A histidine set among leucines and aromatic rings marks this site on GFA, the glutathione-dependent formaldehyde-activating protein from Pseudomonadota. Nearby lie an exposed strand and loops bearing glutamates and prolines.

Target sequence: MTILKGSCHCGNIQFEVHTGLRDIVKCNCSLCSRKNALMAQAEPEEFVLVSGEDSLGLYQWNTGVARHYFCKNCGIYTHHWRRSKPCFAYNVACIEGVDKDNITEFTQVDGRSFSVTKED

Starting design, a 66-residue minibinder: QRYRVGGYIYLNALGYILARFKAMESEAEARAFDAENRDIFDGLSESDLAWLRRRFPDYMRFYRPQ

Structure prediction before any mutation:
Amino acid sequence: MTILKGSCHCGNIQFEVHTGLRDIVKCNCSLCSRKNALMAQAEPEEFVLVSGEDSLGLYQWNTGVARHYFCKNCGIYTHHWRRSKPCFAYNVACIEGVDKDNITEFTQVDGRSFSVTKED
Amino acid sequence: QRYRVGGYIYLNALGYILARFKAMESEAEARAFDAENRDIFDGLSESDLAWLRRRFPDYMRFYRPQ
């Protein structure tokens, strides 16, 4: 079984992914263009924290469908949760032993096309 | 807390339940787990319940059977 080890920069958040890198995407939505990260996917039970739960910050925007997590101490975006899938996505740059600059197989996702308008 | 299993913390009820179901070898284990964790199941959204019922129909039949 593949186990990937990941962390933020300061080391406060330590996590594991119990699968290999798959379905790597780069999204162009407003948030994603700023974080500029390749994100790999994990089933709900495949993403676990080892330590640092108290260091997790949460950000939500737009429809609130995705829950975006980052380290409150060092600012590194580590993962997000999308309840509608359901799945986790995690920042490939956080994974030990992976050089993100050598990743050549990823999908560009047009997040601008999936905007949802909610009215009162 | 209740989503801690060994040295791991699962970040939501769905991940926790899935990890527990995948480790089970019998329906008796699922029945016991449901009885011991009824509050976790009661807190699931209807979409989470529907998703779990599609993936683990045999284990989910002990929670609010039809």

All structures and outcomes here come from computation, and none from experiment.

At the start, the binder's second strand pairs with the target through a backbone hydrogen bond from its Ile9 to target Leu49. The following loop reaches target His79 and Trp81, while the binder's first and third helices meet target Glu43, Pro44, Glu45 and Pro86. All substitutions are in the binder, and each design is made from the best so far, called the working design.

## Design 1: positions 2 and 11

Leucine in place of Arg2, with glutamine in place of Leu11, is predicted to be strongly affinity-enhancing. Both positions are in loops. Arg2 has no steady partner, whereas Leu2 rests against target Glu53. Leu11 touches target Phe47, Leu49, His79 and Phe88; glutamine keeps Leu49 and Phe88 and hydrogen-bonds to His79. An amide plausibly suits a polar ring in greasy surroundings, though the two effects are not separated. Both substitutions are carried forward.

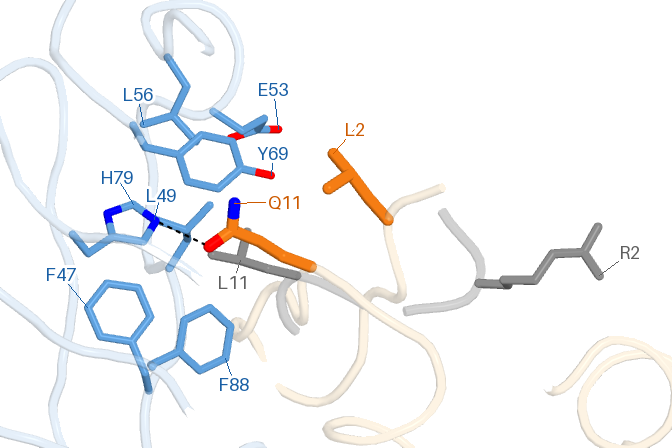
Glutamine in place of Leu11 and leucine in place of Arg2 near target Leu49, Glu53, His79 and Phe88, with old side chains gray, new ones orange and target residues blue. Here and below, any dashes link polar atoms that lie close in one sampled model; the text follows the consensus of the predictions, so the two can differ.

## Design 2: position 51

With arginine in place of Trp51, modelled binding rises. This third-helix position trades contact with target Pro86 for a salt bridge to target Glu43, which binder Arg55 gives up. The gain suggests that position 51 is a good place from which to offer that carboxylate a polar partner. Arg51 enters the working design.

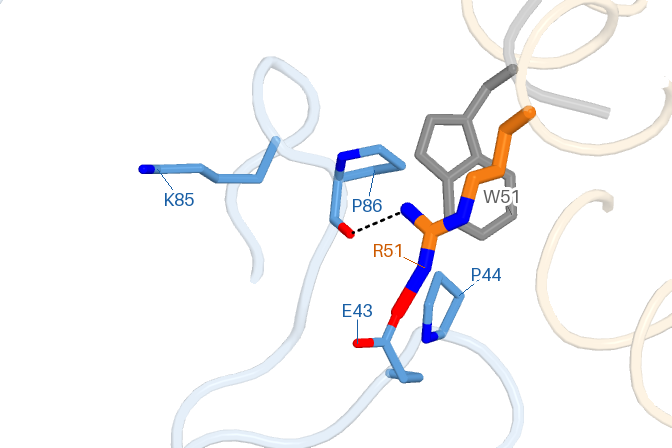
Arginine in place of Trp51, with target Glu43, Pro44, Lys85 and Pro86.

## Design 3: positions 5 and 51

Tyrosine in place of both Val5 and Arg51 gives the variant a predicted binding advantage over the working design. Tyr51 replaces the salt bridge to target Glu43 with a hydrogen bond and lies against target Pro44 and Pro86, apparently combining ring packing with a polar tip. Position 5, in the first strand, has no steady target contact before or after, but could contribute indirectly.

Elsewhere, binder Gln11 and Leu14 gain packing against target His79 and Trp81 respectively, and binder Ser47 hydrogen-bonds to the backbone of target Arg83. Both tyrosines are kept.

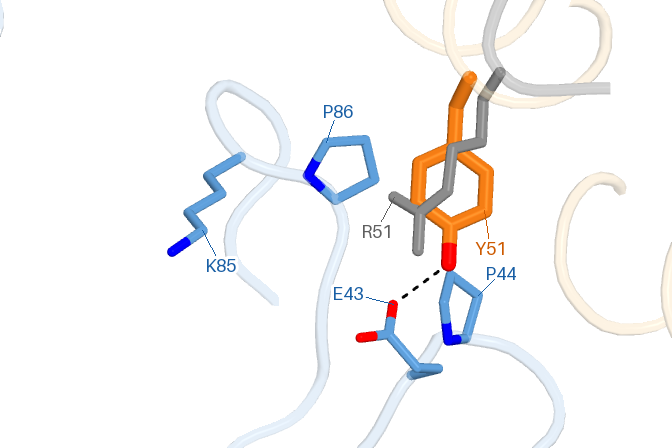
Tyrosine in place of Arg51, with target Glu43, Pro44 and Pro86.

## Design 4: positions 12 and 55

The variant with tyrosine in place of Asn12 and asparagine in place of Arg55 is expected to engage the target less strongly than the working design. Tyr12 keeps the loop's contact with target Trp81, adds Phe88, and hydrogen-bonds to target Arg67 and Tyr69. However, the third helix loses the salt bridge that Arg55 now makes with target Glu45, and binder Tyr51 leaves target Pro44. The losses may outweigh the gains, and neither substitution is kept.

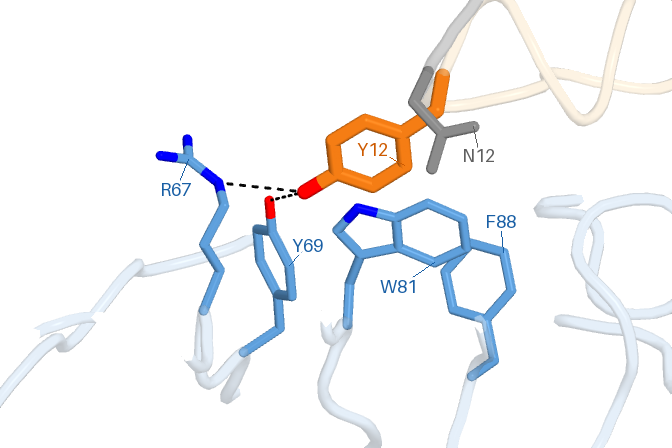
Tyrosine in place of Asn12, with target Arg67, Tyr69, Trp81 and Phe88.

## Design 5: positions 2 and 22

Per the model, glutamine in place of Leu2 with isoleucine in place of Lys22 probably lowers affinity sharply. The variant cannot be placed reliably, so its contacts are unknown. Isoleucine cannot reproduce the salt bridge from Lys22, in the first helix, to target Glu45. That is a plausible cause, although changing the leucine beside target Glu53 may also matter. The working design stands.

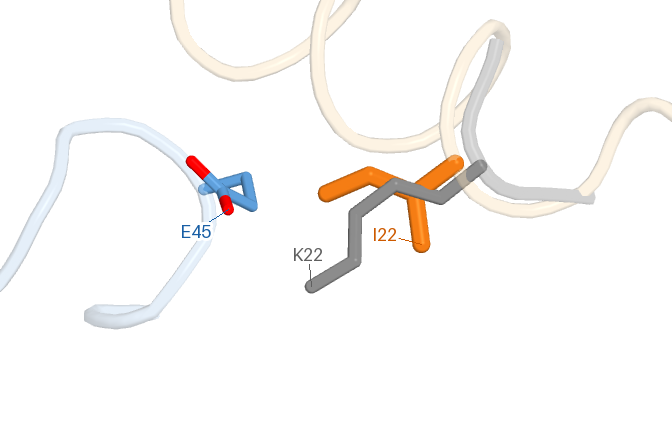
Isoleucine in place of Lys22 near target Glu45, with the variant laid onto the earlier design's pose.

## Design 6: positions 11 and 55

Leucine in place of Gln11 and asparagine in place of Arg55 bring a large decline in predicted affinity. Leucine regains contact with target Phe47 but cannot hydrogen-bond to target His79, and Asn55 forfeits the salt bridge to target Glu45. Extra hydrophobic contact seems a poor exchange for two polar interactions, and the pair is set aside.

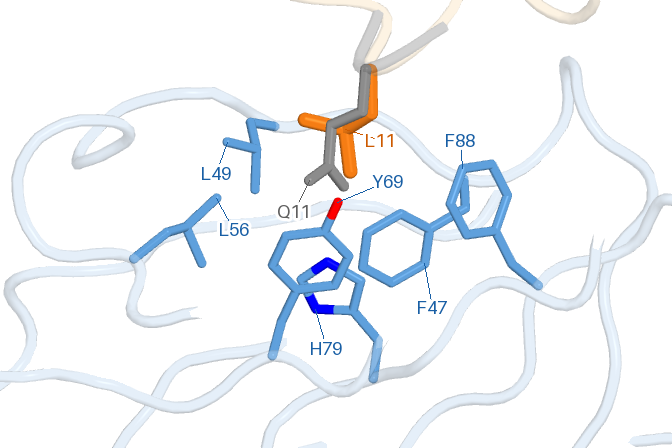
Leucine in place of Gln11, with target Phe47, Leu49, His79 and Phe88.

## Design 7: position 22

With tyrosine in place of Lys22, modelled binding drops steeply. The salt bridge to target Glu45 disappears and the binder shifts, with Tyr22 hydrogen-bonding to target Arg82 and leaning on target Lys85. This lone substitution suggests that the lysine's charge helps hold the binder in position. Lys22 stays.

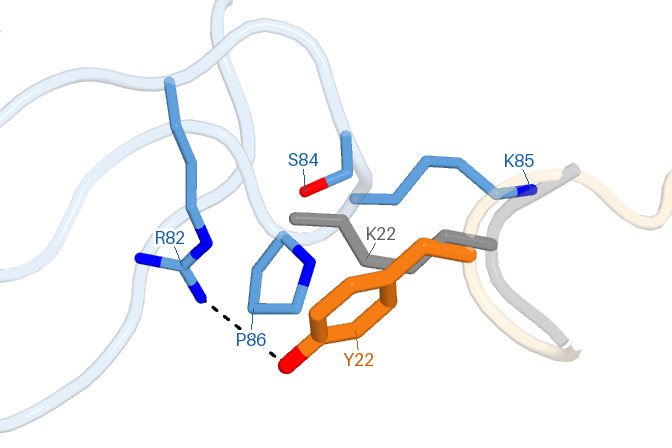
Tyrosine in place of Lys22 near target Arg82 and Lys85, with the old binder laid onto the new pose.

## Design 8: positions 4 and 10

Tyrosine in place of Arg4 and lysine in place of Tyr10 leave a large predicted advantage with the working design. There, these strand residues supply a salt bridge to target Glu53 and packing against target Val48, respectively. No dependable arrangement emerges for the variant, so the cost could lie in either contact or in the binder's own sheet. Neither substitution is adopted.

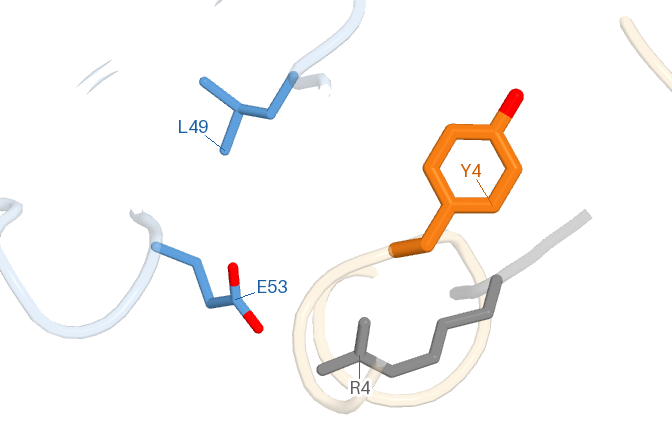
Tyrosine in place of Arg4 near target Leu49 and Glu53, with the variant laid onto the earlier design's pose.

## Design 9: positions 15 and 55

With glutamine in place of Gly15 and tyrosine in place of Arg55, the binder is expected to engage the target far less strongly. Gly15, in the first helix, only grazes target Pro44 and Glu45. Glutamine hydrogen-bonds to the target backbone at Pro44 and Phe47 and reaches Phe88, while Tyr55 loses the bridge to target Glu45. The lost charge, or the strain of fitting a side chain beneath the helix, may be responsible. Both are dropped.

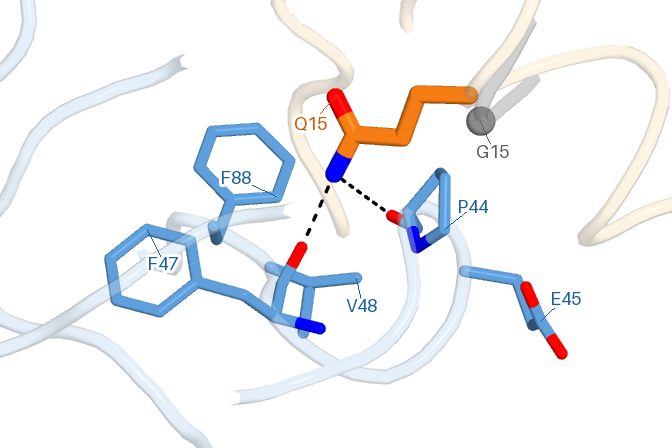
Glutamine in place of Gly15, with target Pro44, Glu45, Phe47 and Phe88.

## Design 10: position 9

Per the model, threonine in place of Ile9 probably leaves affinity about the same. It loses contact with target Glu53 but keeps the packing and backbone hydrogen bond with target Leu49. Both side chains are beta-branched and suit a strand, which may explain the tolerance. The working design retains Ile9.

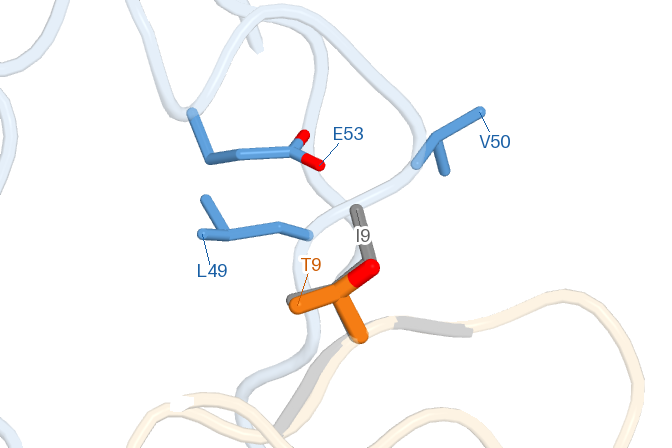
Threonine in place of Ile9, with target Leu49, Val50 and Glu53.

## Design 11: positions 2 and 18

Lysine in place of Leu2 and alanine in place of Leu18 produce no clear departure in predicted affinity. Lys2 lies against target Glu53 as leucine does. In the first helix, Ala18 keeps target Glu45 but no longer reaches Pro44, while binder Tyr10 gains contact with that glutamate. Neither leucine appears essential, though opposing effects could cancel. The working design is unchanged.

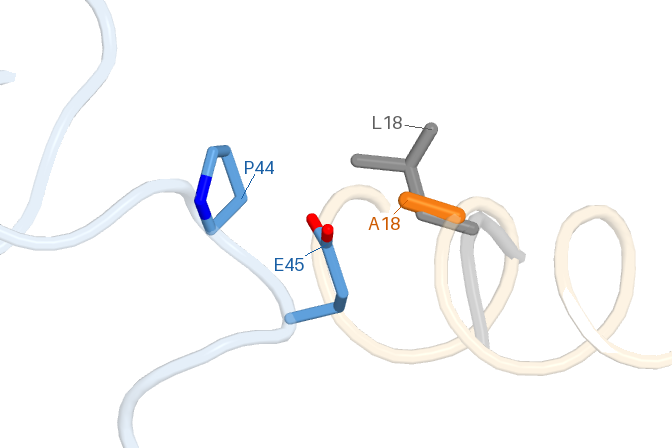
Alanine in place of Leu18, with target Pro44 and Glu45.

## Design 12: positions 11 and 12

Serine in place of Gln11, with methionine in place of Asn12, is predicted to be strongly affinity-reducing. The original pair contacts target Leu49, His79, Trp81 and Phe88, but the variant's placement is too uncertain to compare. Serine may be too short to do glutamine's job, although methionine could share the blame. Neither is carried forward.

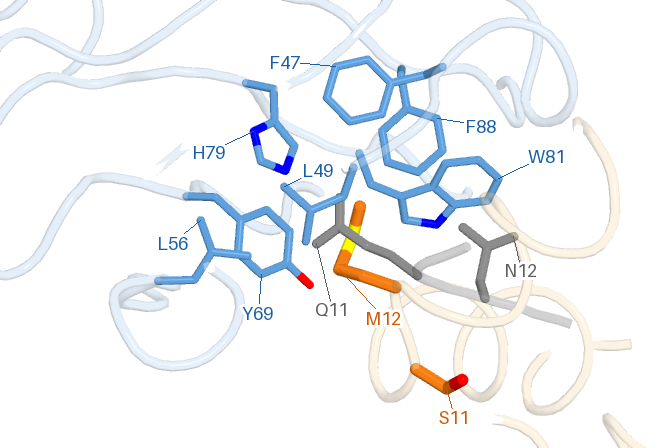
Serine in place of Gln11 and methionine in place of Asn12, with target Leu49, His79, Trp81 and Phe88.

## Design 13: positions 11 and 18

With isoleucine in place of Gln11 and tyrosine in place of Leu18, computed binding falls sharply. Ile11 touches target Leu49, Tyr69 and Phe88 but offers His79 no hydrogen bond. Tyr18 loses target Pro44 and stays against Glu45, whose salt bridge with binder Lys22 disappears, perhaps displaced by the ring. New hydrogen bonds from binder Ser47 and Tyr51 apparently do not compensate, and the working design stands.

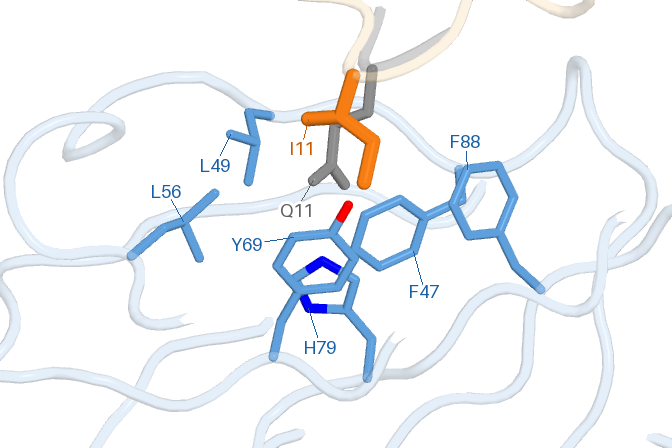
Isoleucine in place of Gln11, with target Leu49, Tyr69, His79 and Phe88.

## Design 14: positions 11 and 51

Leucine in place of Gln11 and arginine in place of Tyr51 leave the predicted advantage with the working design. Leucine again gains target Phe47 at the expense of the His79 hydrogen bond. Arginine bridges to target Glu43 but gives up target Pro44 and Pro86. Both original residues combine packing with hydrogen bonding, which may be their merit, and both stay.

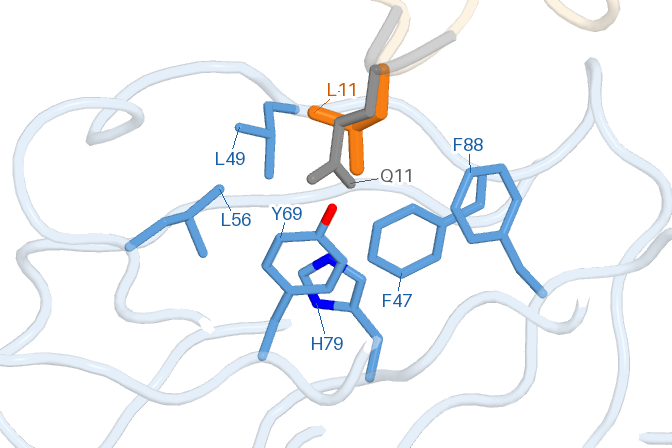
Leucine in place of Gln11, with target Phe47, Leu49, His79 and Phe88.

## Design 15: position 58

The variant with serine in place of Asp58 is expected to engage the target about as strongly as the working design. This fourth-helix position has no lasting target contact with either side chain, consistent with the tie. Asp58 is retained.

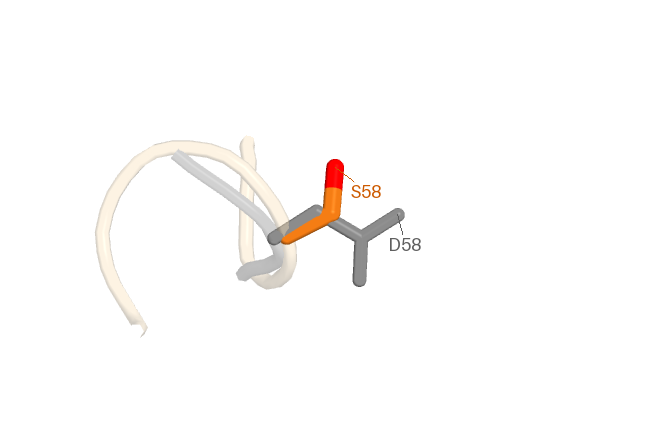
Serine in place of Asp58, with no target residue close enough to be drawn.

## Design 16: positions 12 and 18

Per the model, serine in place of Asn12 with phenylalanine in place of Leu18 probably lowers affinity greatly. Ser12 still touches target Trp81. Phe18 keeps target Glu45 but loses Pro44, and binder Lys22 again loses its salt bridge. The parallel with design 13 suggests that a ring at 18 disrupts that pairing, though neither design isolates it. Both substitutions are set aside.

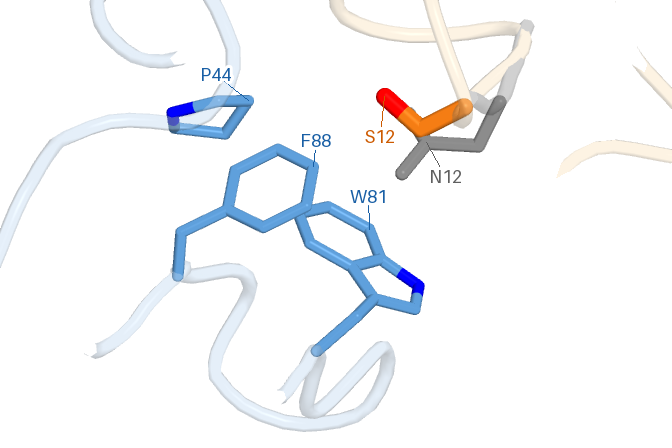
Serine in place of Asn12, with target Pro44, Trp81 and Phe88.

## Design 17: position 12

Histidine in place of Asn12 brings no real departure from the working design's predicted affinity. It keeps target Trp81 and adds target Phe88, while binder Leu14 loses its own contact with the tryptophan. These changes may offset one another, and Asn12 stays.

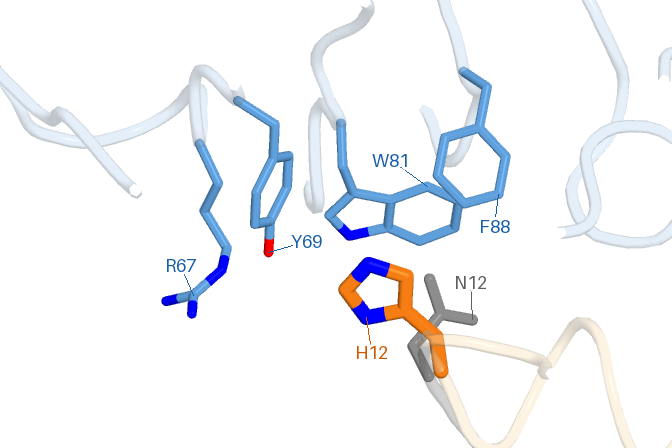
Histidine in place of Asn12, with target Arg67, Tyr69, Trp81 and Phe88.

## What the target wants

The best overall is design 3, predicted to bind far better than the start. It carries leucine in place of Arg2, tyrosine in place of Val5, glutamine in place of Leu11 and tyrosine in place of Trp51, and its interface is modelled with confidence.

Final sequence: QLYRYGGYIYQNALGYILARFKAMESEAEARAFDAENRDIFDGLSESDLAYLRRRFPDYMRFYRPQ

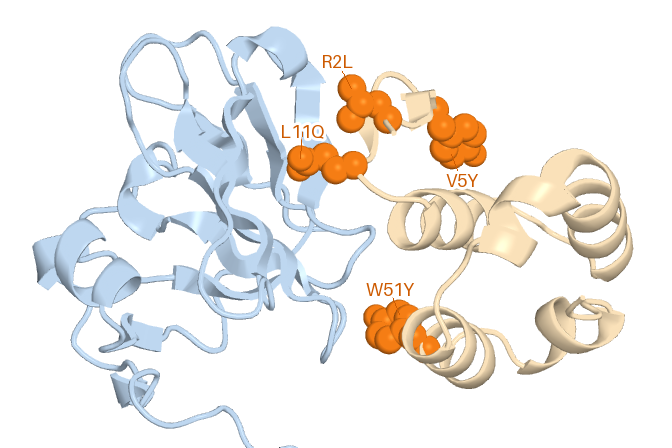
The whole final complex, with the target pale blue, the binder pale orange and the side chains that differ from the start as orange spheres.

The predictions favor a binder strand paired with target Leu49, with isoleucine or threonine at position 9. Around it, binder Tyr8 hydrogen-bonds to target Glu16, binder Tyr10 covers target Val48, and binder Arg4 bridges to target Glu53. They also favor side chains that both pack and hydrogen-bond: glutamine at 11 for target His79, and tyrosine at 51 for target Glu43 and the nearby prolines. Both preferences are inferred from paired substitutions.

Positive charge facing target Glu45 is favored, most clearly at binder Lys22 and probably at Arg55. Binder positions 2, 12 and 58 tolerate some change. The predictions argue against removing those charges, placing a hydrophobic or very short side chain at 11, putting an aromatic ring at 18 and, less certainly, enlarging Gly15. Added contacts do not rescue any design that gives up the hydrogen bond to target His79 or a salt bridge to target Glu45.